# Side-chain replacements in a nanobody against a TfoX N-terminal domain-containing protein

The target was a TfoX N-terminal domain-containing protein from the Terrabacteria group.

Target sequence: MIGGPTEARFWSVAEPLLADAAVTRSTMMGLPCLRADGRFFASFDRRNTALLVKLPAARVDELVESGAAEPFAPSGRRFREWASIGSGRPDAWPALLREAFAFVAGQGSSGD

Starting nanobody, numbered sequentially along the chain: EVQLVESGGGLVQAGGSLRLSCVASGIDIEDDELAWYRQPPGNERDWVATIIQEYGTYADSVKGRFTVSRDNAKNTLYLQMNSLEPEDTATYYCWDDRHRIWGQGTLVTVSS

Backbone model:
């Protein structure tokens, strides 16, 4: 079970965000994921042992073009706002996870 | 004009079924992340279900009873609700994550 330590790393990196009352654990397509006020922003892809993060489409394109991420397309059709970051770059996971959280938290606009 | 309009709510006995619809106009919802939320009387708005492309995910309280789906040709999001319980009583809202807009809501009342 070589992938087990990598999934544990996902939860370790996610732990500070779970302290936020808006952040909850969930599942999506059988994969562990994180939601902020119900909006998904991160998941762990067991098949590819990769972090999945939700980011603006332009940001995903930037990451893919630079080689920092792969497109996420489990059905052959690309999820425009999701990027896949392999376990060969686990040091990139904390910053990208925080970026994804900020993206969906900013969508949730309070005080209106 | 951009809007989401829910329909299909009503009064139903416990154990019954309802199908909610959310029709989008002024925007194209194809491939959008779409969600259903509900607000029970006197309570906060809770997440119910999300669909991204063809993949649906659900809050624990509705798993196995509710099914989210979409018809891109009709620009419509659906929620099939089976085995309804009094605790499902709420105003149900649809949400388009890409466009950051809410529907107006449709009331579901489940009597025991």

Every structure and every effect on binding described here was predicted by computer, not measured.

## Round 1: D97Q

Replacing D97 in the nanobody's CDR3 loop with glutamine weakened the modelled interaction, so the starting design remained the incumbent. The aspartate had formed a salt bridge with target K54 while sitting near the like-charged target E81. The variant could not be placed reliably, but losing the attraction probably cost more than easing the repulsion gained.

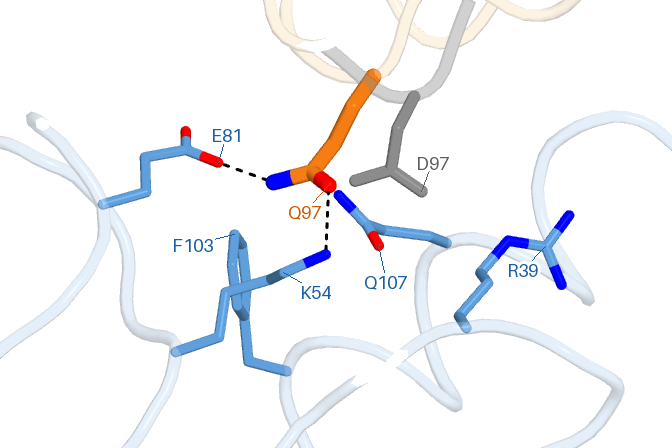
D97Q near target R39, K54 and E81, with the old side chain in gray, the new one in orange and target residues in blue. Each close-up shows one of several predicted models, with close polar atoms joined by dashes; a bond that most other predictions lack is treated as absent in the text.

## Round 2: D97Y

Tyrosine at the same position scored far below the incumbent. It left no trustworthy binding geometry to inspect. Like glutamine, it lacks the charge to pair with target K54, and its large ring may have been harder still to accommodate.

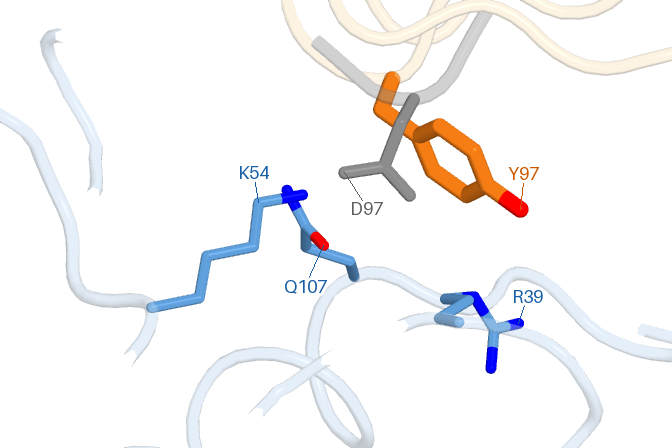
D97Y with target R39, K54 and Q107.

## Round 3: I52F

With I52F in CDR2, the modelled interaction became much weaker. Isoleucine had rested against target M28 and F79, whereas the variant's position on the target was uncertain. Both side chains are hydrophobic, which suggests that the trouble lay in the size or shape of the rigid ring.

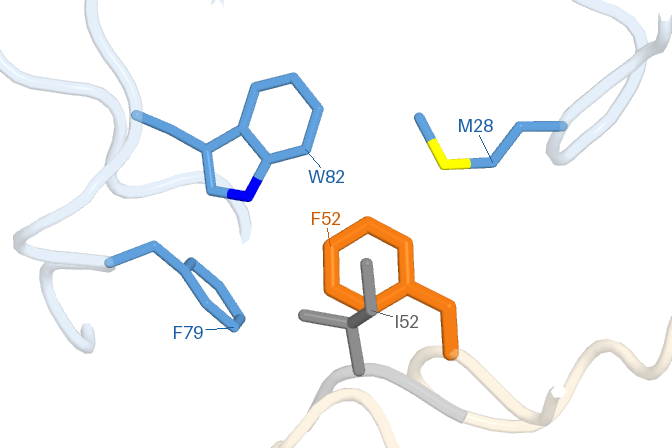
I52F beside target M28, F79 and W82.

## Round 4: D97R

Reversing a CDR3 charge with D97R put the design far below the incumbent. No dependable complex emerged, but arginine would bring a positive charge toward target K54, the aspartate's former partner. All three replacements here removed the negative charge and all lost ground, pointing to a need for that salt bridge.

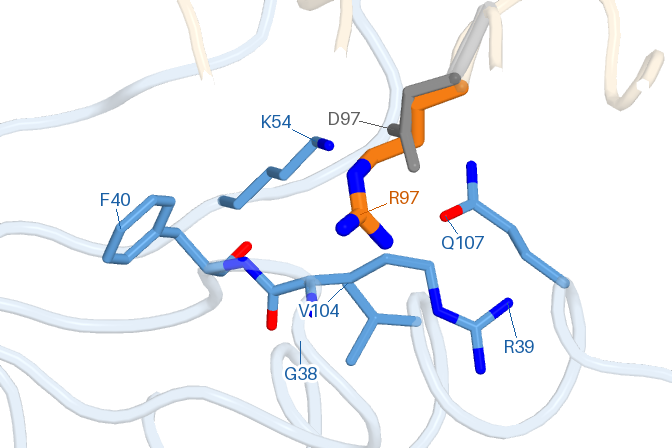
D97R laid onto the incumbent's pose, near target R39, F40 and K54.

## Round 5: T50N

T50N, in CDR2, weakened the modelled interaction sharply. Threonine had leaned on target F40, and the new contacts could not be established. Asparagine trades a compact, methyl-bearing branch for a more polar amide, plausibly a poorer neighbour for an aromatic ring.

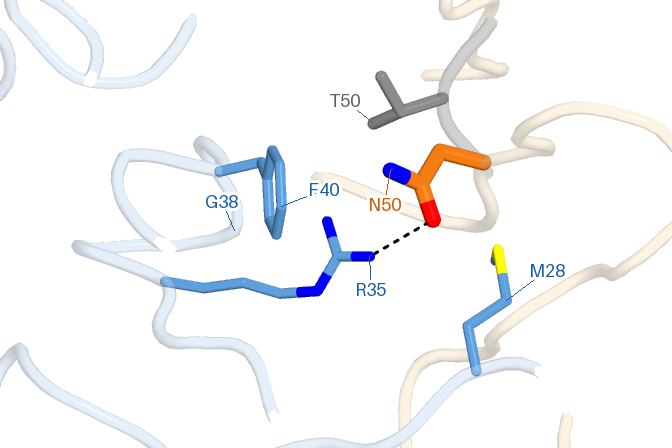
T50N among target M28, R35, G38 and F40.

## Round 6: Y55H

The CDR2 replacement Y55H scored far below the incumbent. Tyrosine had covered a hydrophobic patch made of target M29, P74 and F79. The smaller, more polar histidine may have covered it poorly, though the predicted arrangement was too uncertain to confirm this.

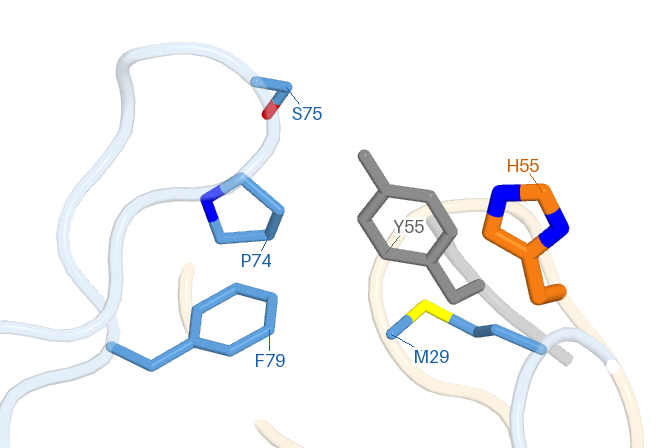
Y55H with target M29, P74, S75 and F79.

## Round 7: D31I

When D31 in CDR1 became isoleucine, the modelled interaction got much weaker. The aspartate had made a salt bridge with target R77, which a hydrocarbon side chain cannot do. That loss is a likely reason why the variant found no convincing fit.

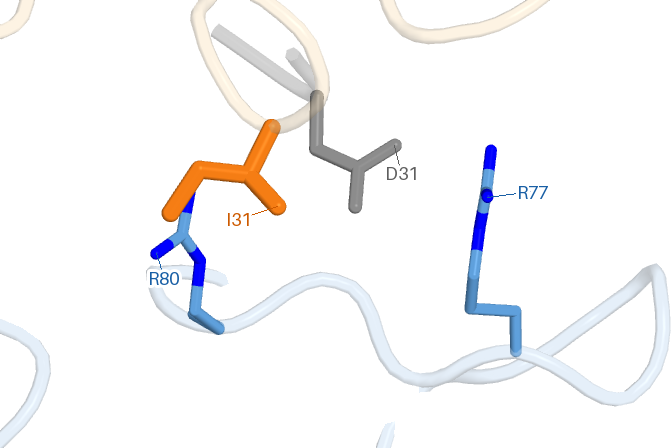
D31I superimposed on the incumbent's pose, with target R77 and R80.

## Round 8: W95L

W95L, in CDR3, scored above the starting design and became the new incumbent. Tryptophan had lain against target R39, while leucine made no consistent contact with the target. The contacts alone do not explain the gain, although a smaller side chain may have given its neighbours room to settle.

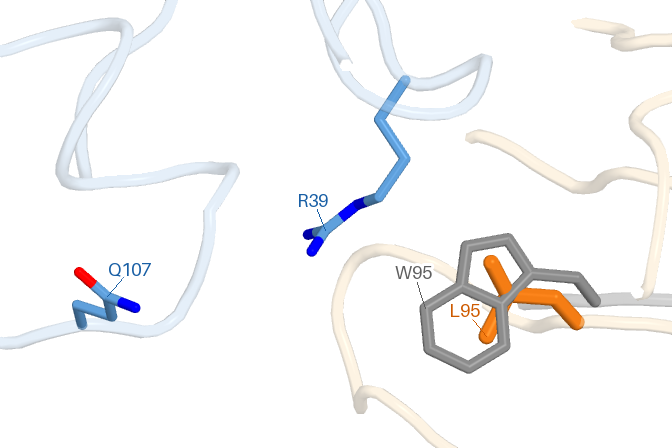
W95L near target R39 and Q107.

## Round 9: R100N

Adding R100N in CDR3 strengthened the modelled interaction, and it was carried forward with W95L. In the incumbent, arginine had hydrogen-bonded to the backbone of target F103, but it also held a positive charge close to target R39. Asparagine instead hydrogen-bonded to target R39, S110 and the backbone of Q107, and nestled against Q107 as well.

A neutral amide can both donate and accept hydrogen bonds, so the gain probably came from turning a repelling neighbour into a partner. Elsewhere, nanobody I52 picked up target W82 and the backbone of nanobody D97 gained a hydrogen bond to target Q107, while nanobody T50 and T57 lost their packing against target F40.

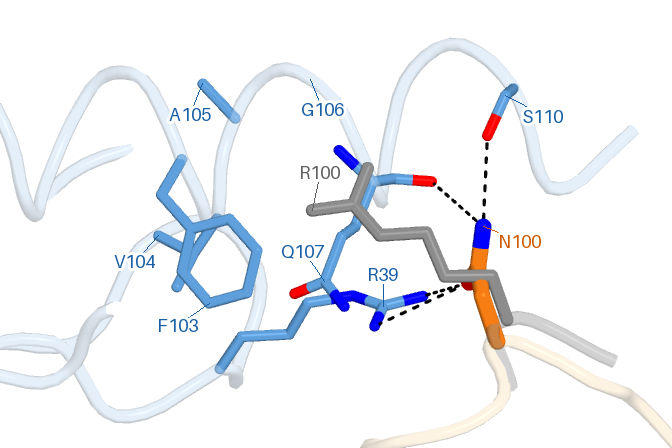
R100N with target R39, F103, Q107 and S110.

## Round 10: D32F

D32F in CDR1 fell far below the W95L/R100N incumbent. The aspartate had no persistent target partner in that design, and the variant could not be positioned with confidence, so the contacts offer no explanation. Exchanging a small acid for a bulky ring might have disturbed the loop or removed a longer-range attraction.

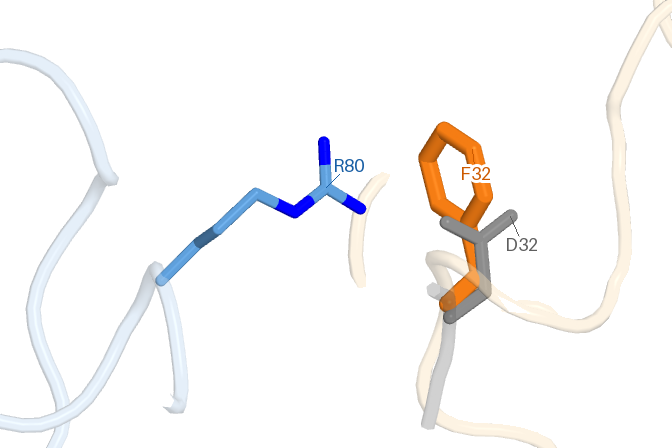
D32F laid onto the incumbent's pose, beside target R80.

## Round 11: E30S

The modelled interaction weakened with E30S, also in CDR1. Glutamate and serine both only grazed target R77. Meanwhile, nanobody I52 gained contact with target M28, and nanobody Y55 lost its hold on target F79. Either that shift or the loss of a negative charge near the arginine could have been responsible.

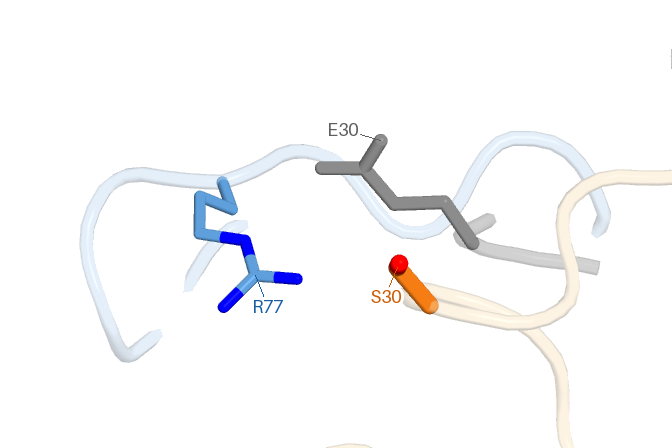
E30S next to target R77.

## Round 12: L95M

Methionine in place of L95 in CDR3 scored below the incumbent. Leucine was by then just brushing target R39, whereas methionine pressed against it, and nanobody T57 gained a hydrogen bond to target R35. These added contacts do not account for the decline. As with tryptophan, closer packing from this position did not mean a better prediction.

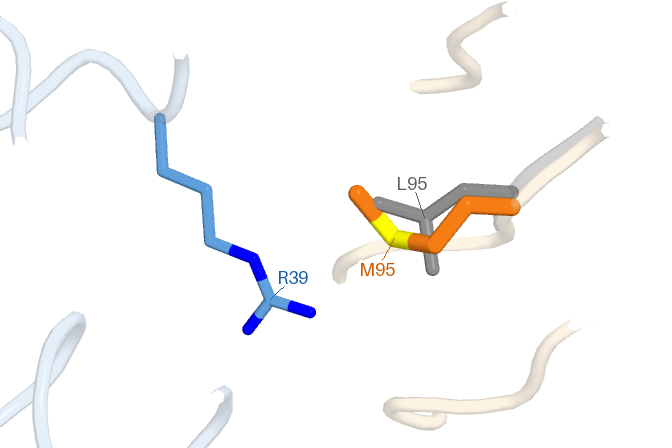
L95M alongside target R39.

## Round 13: L95G

Removing the same side chain altogether, with L95G, made the modelled interaction far weaker. Leucine's contact with target R39 had been marginal, yet the glycine variant had no well-defined placement. Since leucine also outperformed tryptophan and methionine, its role may have been to support the base of CDR3 without crowding it, a job that flexible glycine would do poorly.

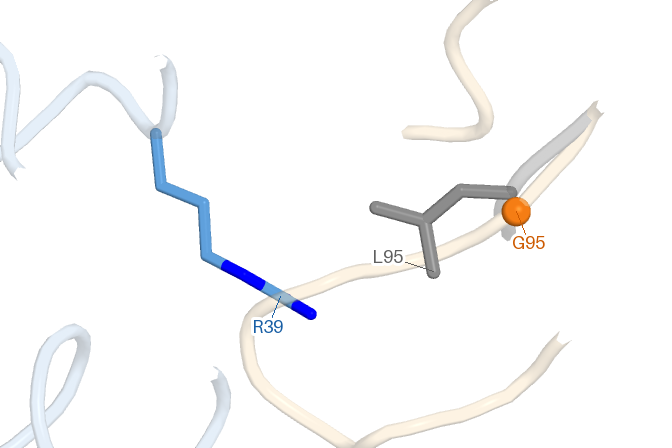
L95G overlaid on the incumbent's pose, with target R39.

## Round 14: T50S

T50S in CDR2 scored far below the incumbent. Threonine had only glancing contacts with target M28 and R35 at this stage, too little to explain such a drop, and serine's contacts were unresolved. Serine and asparagine both lack threonine's branching methyl group, which may have helped to fill space or shape the local backbone.

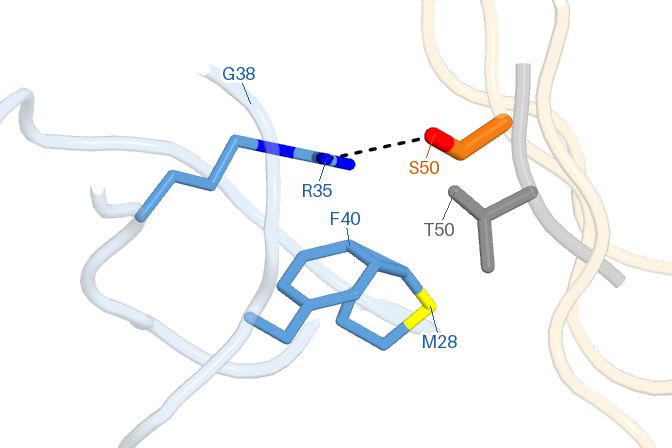
T50S among target M28, R35, G38 and F40.

## Round 15: R98Y

With R98Y in CDR3, the modelled interaction got stronger, making W95L/R98Y/R100N the incumbent. Arginine had sat near the like-charged target R80, whereas tyrosine lay against both R80 and E81 of the target. The replacement probably relieved repulsion while offering a flat surface to those long side chains.

Nanobody Y37 also gained a hydrogen bond to the backbone of target G38, and nanobody W47 and T50 settled onto target F40. The contact between nanobody I52 and target W82 was lost.

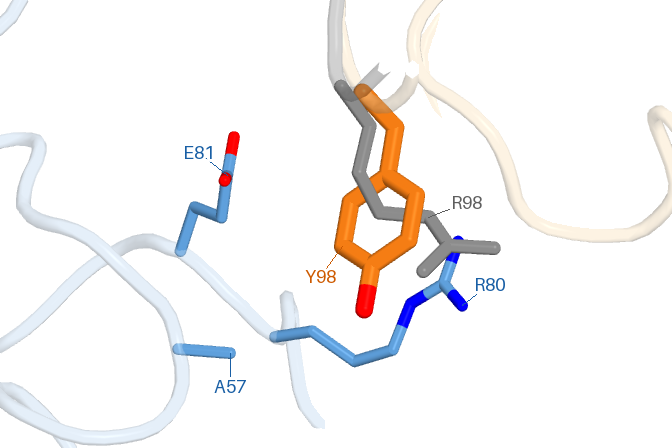
R98Y with target A57, R80 and E81.

## Round 16: E54Q

E54Q in CDR2 left the modelled interaction much weaker. Glutamate had only skimmed target S75 and R77, and the variant gave no reliable complex, so direct contacts explain little. Because glutamine keeps nearly the same shape, the likeliest cause was the loss of negative charge near an arginine-rich target loop.

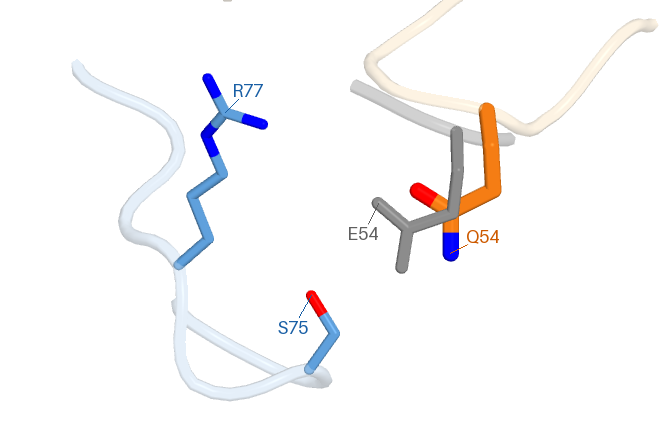
E54Q near target S75 and R77.

## Round 17: D32Y

Tyrosine in place of D32 in CDR1 scored far below the incumbent. In this design the aspartate formed a salt bridge with target R80, which tyrosine could not reproduce, and the variant's placement was uncertain. Phenylalanine had also fared badly before that bridge appeared, suggesting a broader need for a small or acidic residue here.

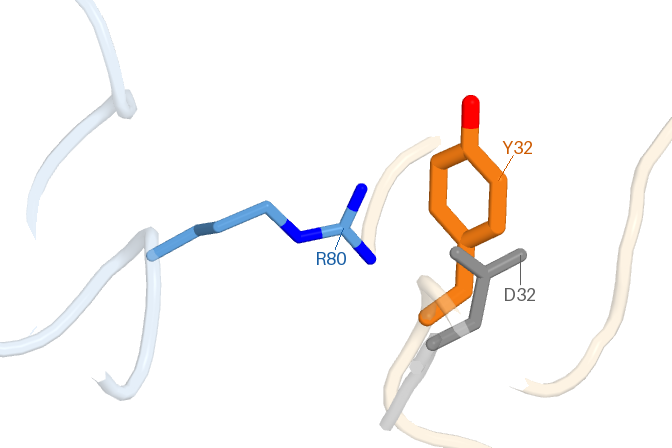
D32Y laid onto the incumbent's pose, beside target R80.

## The final design: W95L/R98Y/R100N

The best design overall carried three CDR3 replacements. It scored far above the starting nanobody, and its interface was predicted with confidence.

Final sequence: EVQLVESGGGLVQAGGSLRLSCVASGIDIEDDELAWYRQPPGNERDWVATIIQEYGTYADSVKGRFTVSRDNAKNTLYLQMNSLEPEDTATYYCLDDYHNIWGQGTLVTVSS

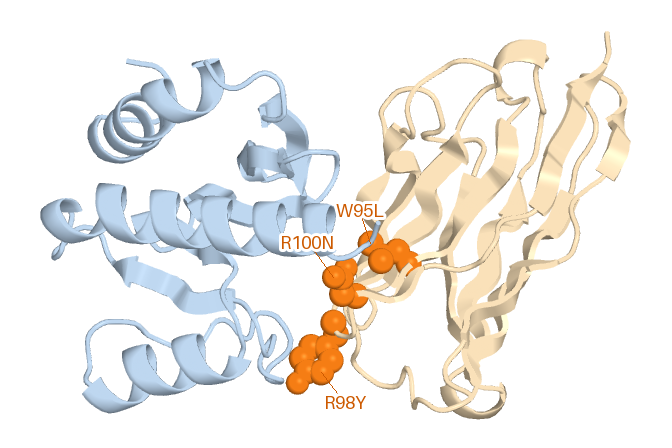
The whole final complex, with the target in pale blue, the nanobody in pale orange and the side chains changed by W95L/R98Y/R100N as orange spheres.

## What this target wants from a binder

The predictions favored acidic side chains facing the target's basic ones. Nanobody D31 paired with target R77, D32 with target R80, E33 with target K54, and D97 with target R39 and K54. Even the peripheral nanobody acids E30 and E54 were worth keeping. Where nanobody arginines faced target arginines, neutral residues did better: an aromatic ring at position 98 and a small hydrogen-bonding amide at 100.

They also favored closely fitted packing on the target's hydrophobic patches. Nanobody I52 and Y55 met target F79, with Y55 extending over target M29 and P74, while nanobody W47, T50 and T57 gathered around target F40. Nanobody Q53 hydrogen-bonded to target S75 and the backbone of R77 and R78, and nanobody Y37 to the backbone of target G38, though neither was varied. At nanobody position 95, leucine did best despite hardly reaching the target.

By these predictions, a designer should avoid removing the nanobody's interface acids, placing positive charge beside the target's basic residues, or putting glycine at position 95. Even conservative-looking CDR2 replacements deserve caution, since T50S, I52F and Y55H each greatly weakened the modelled interaction.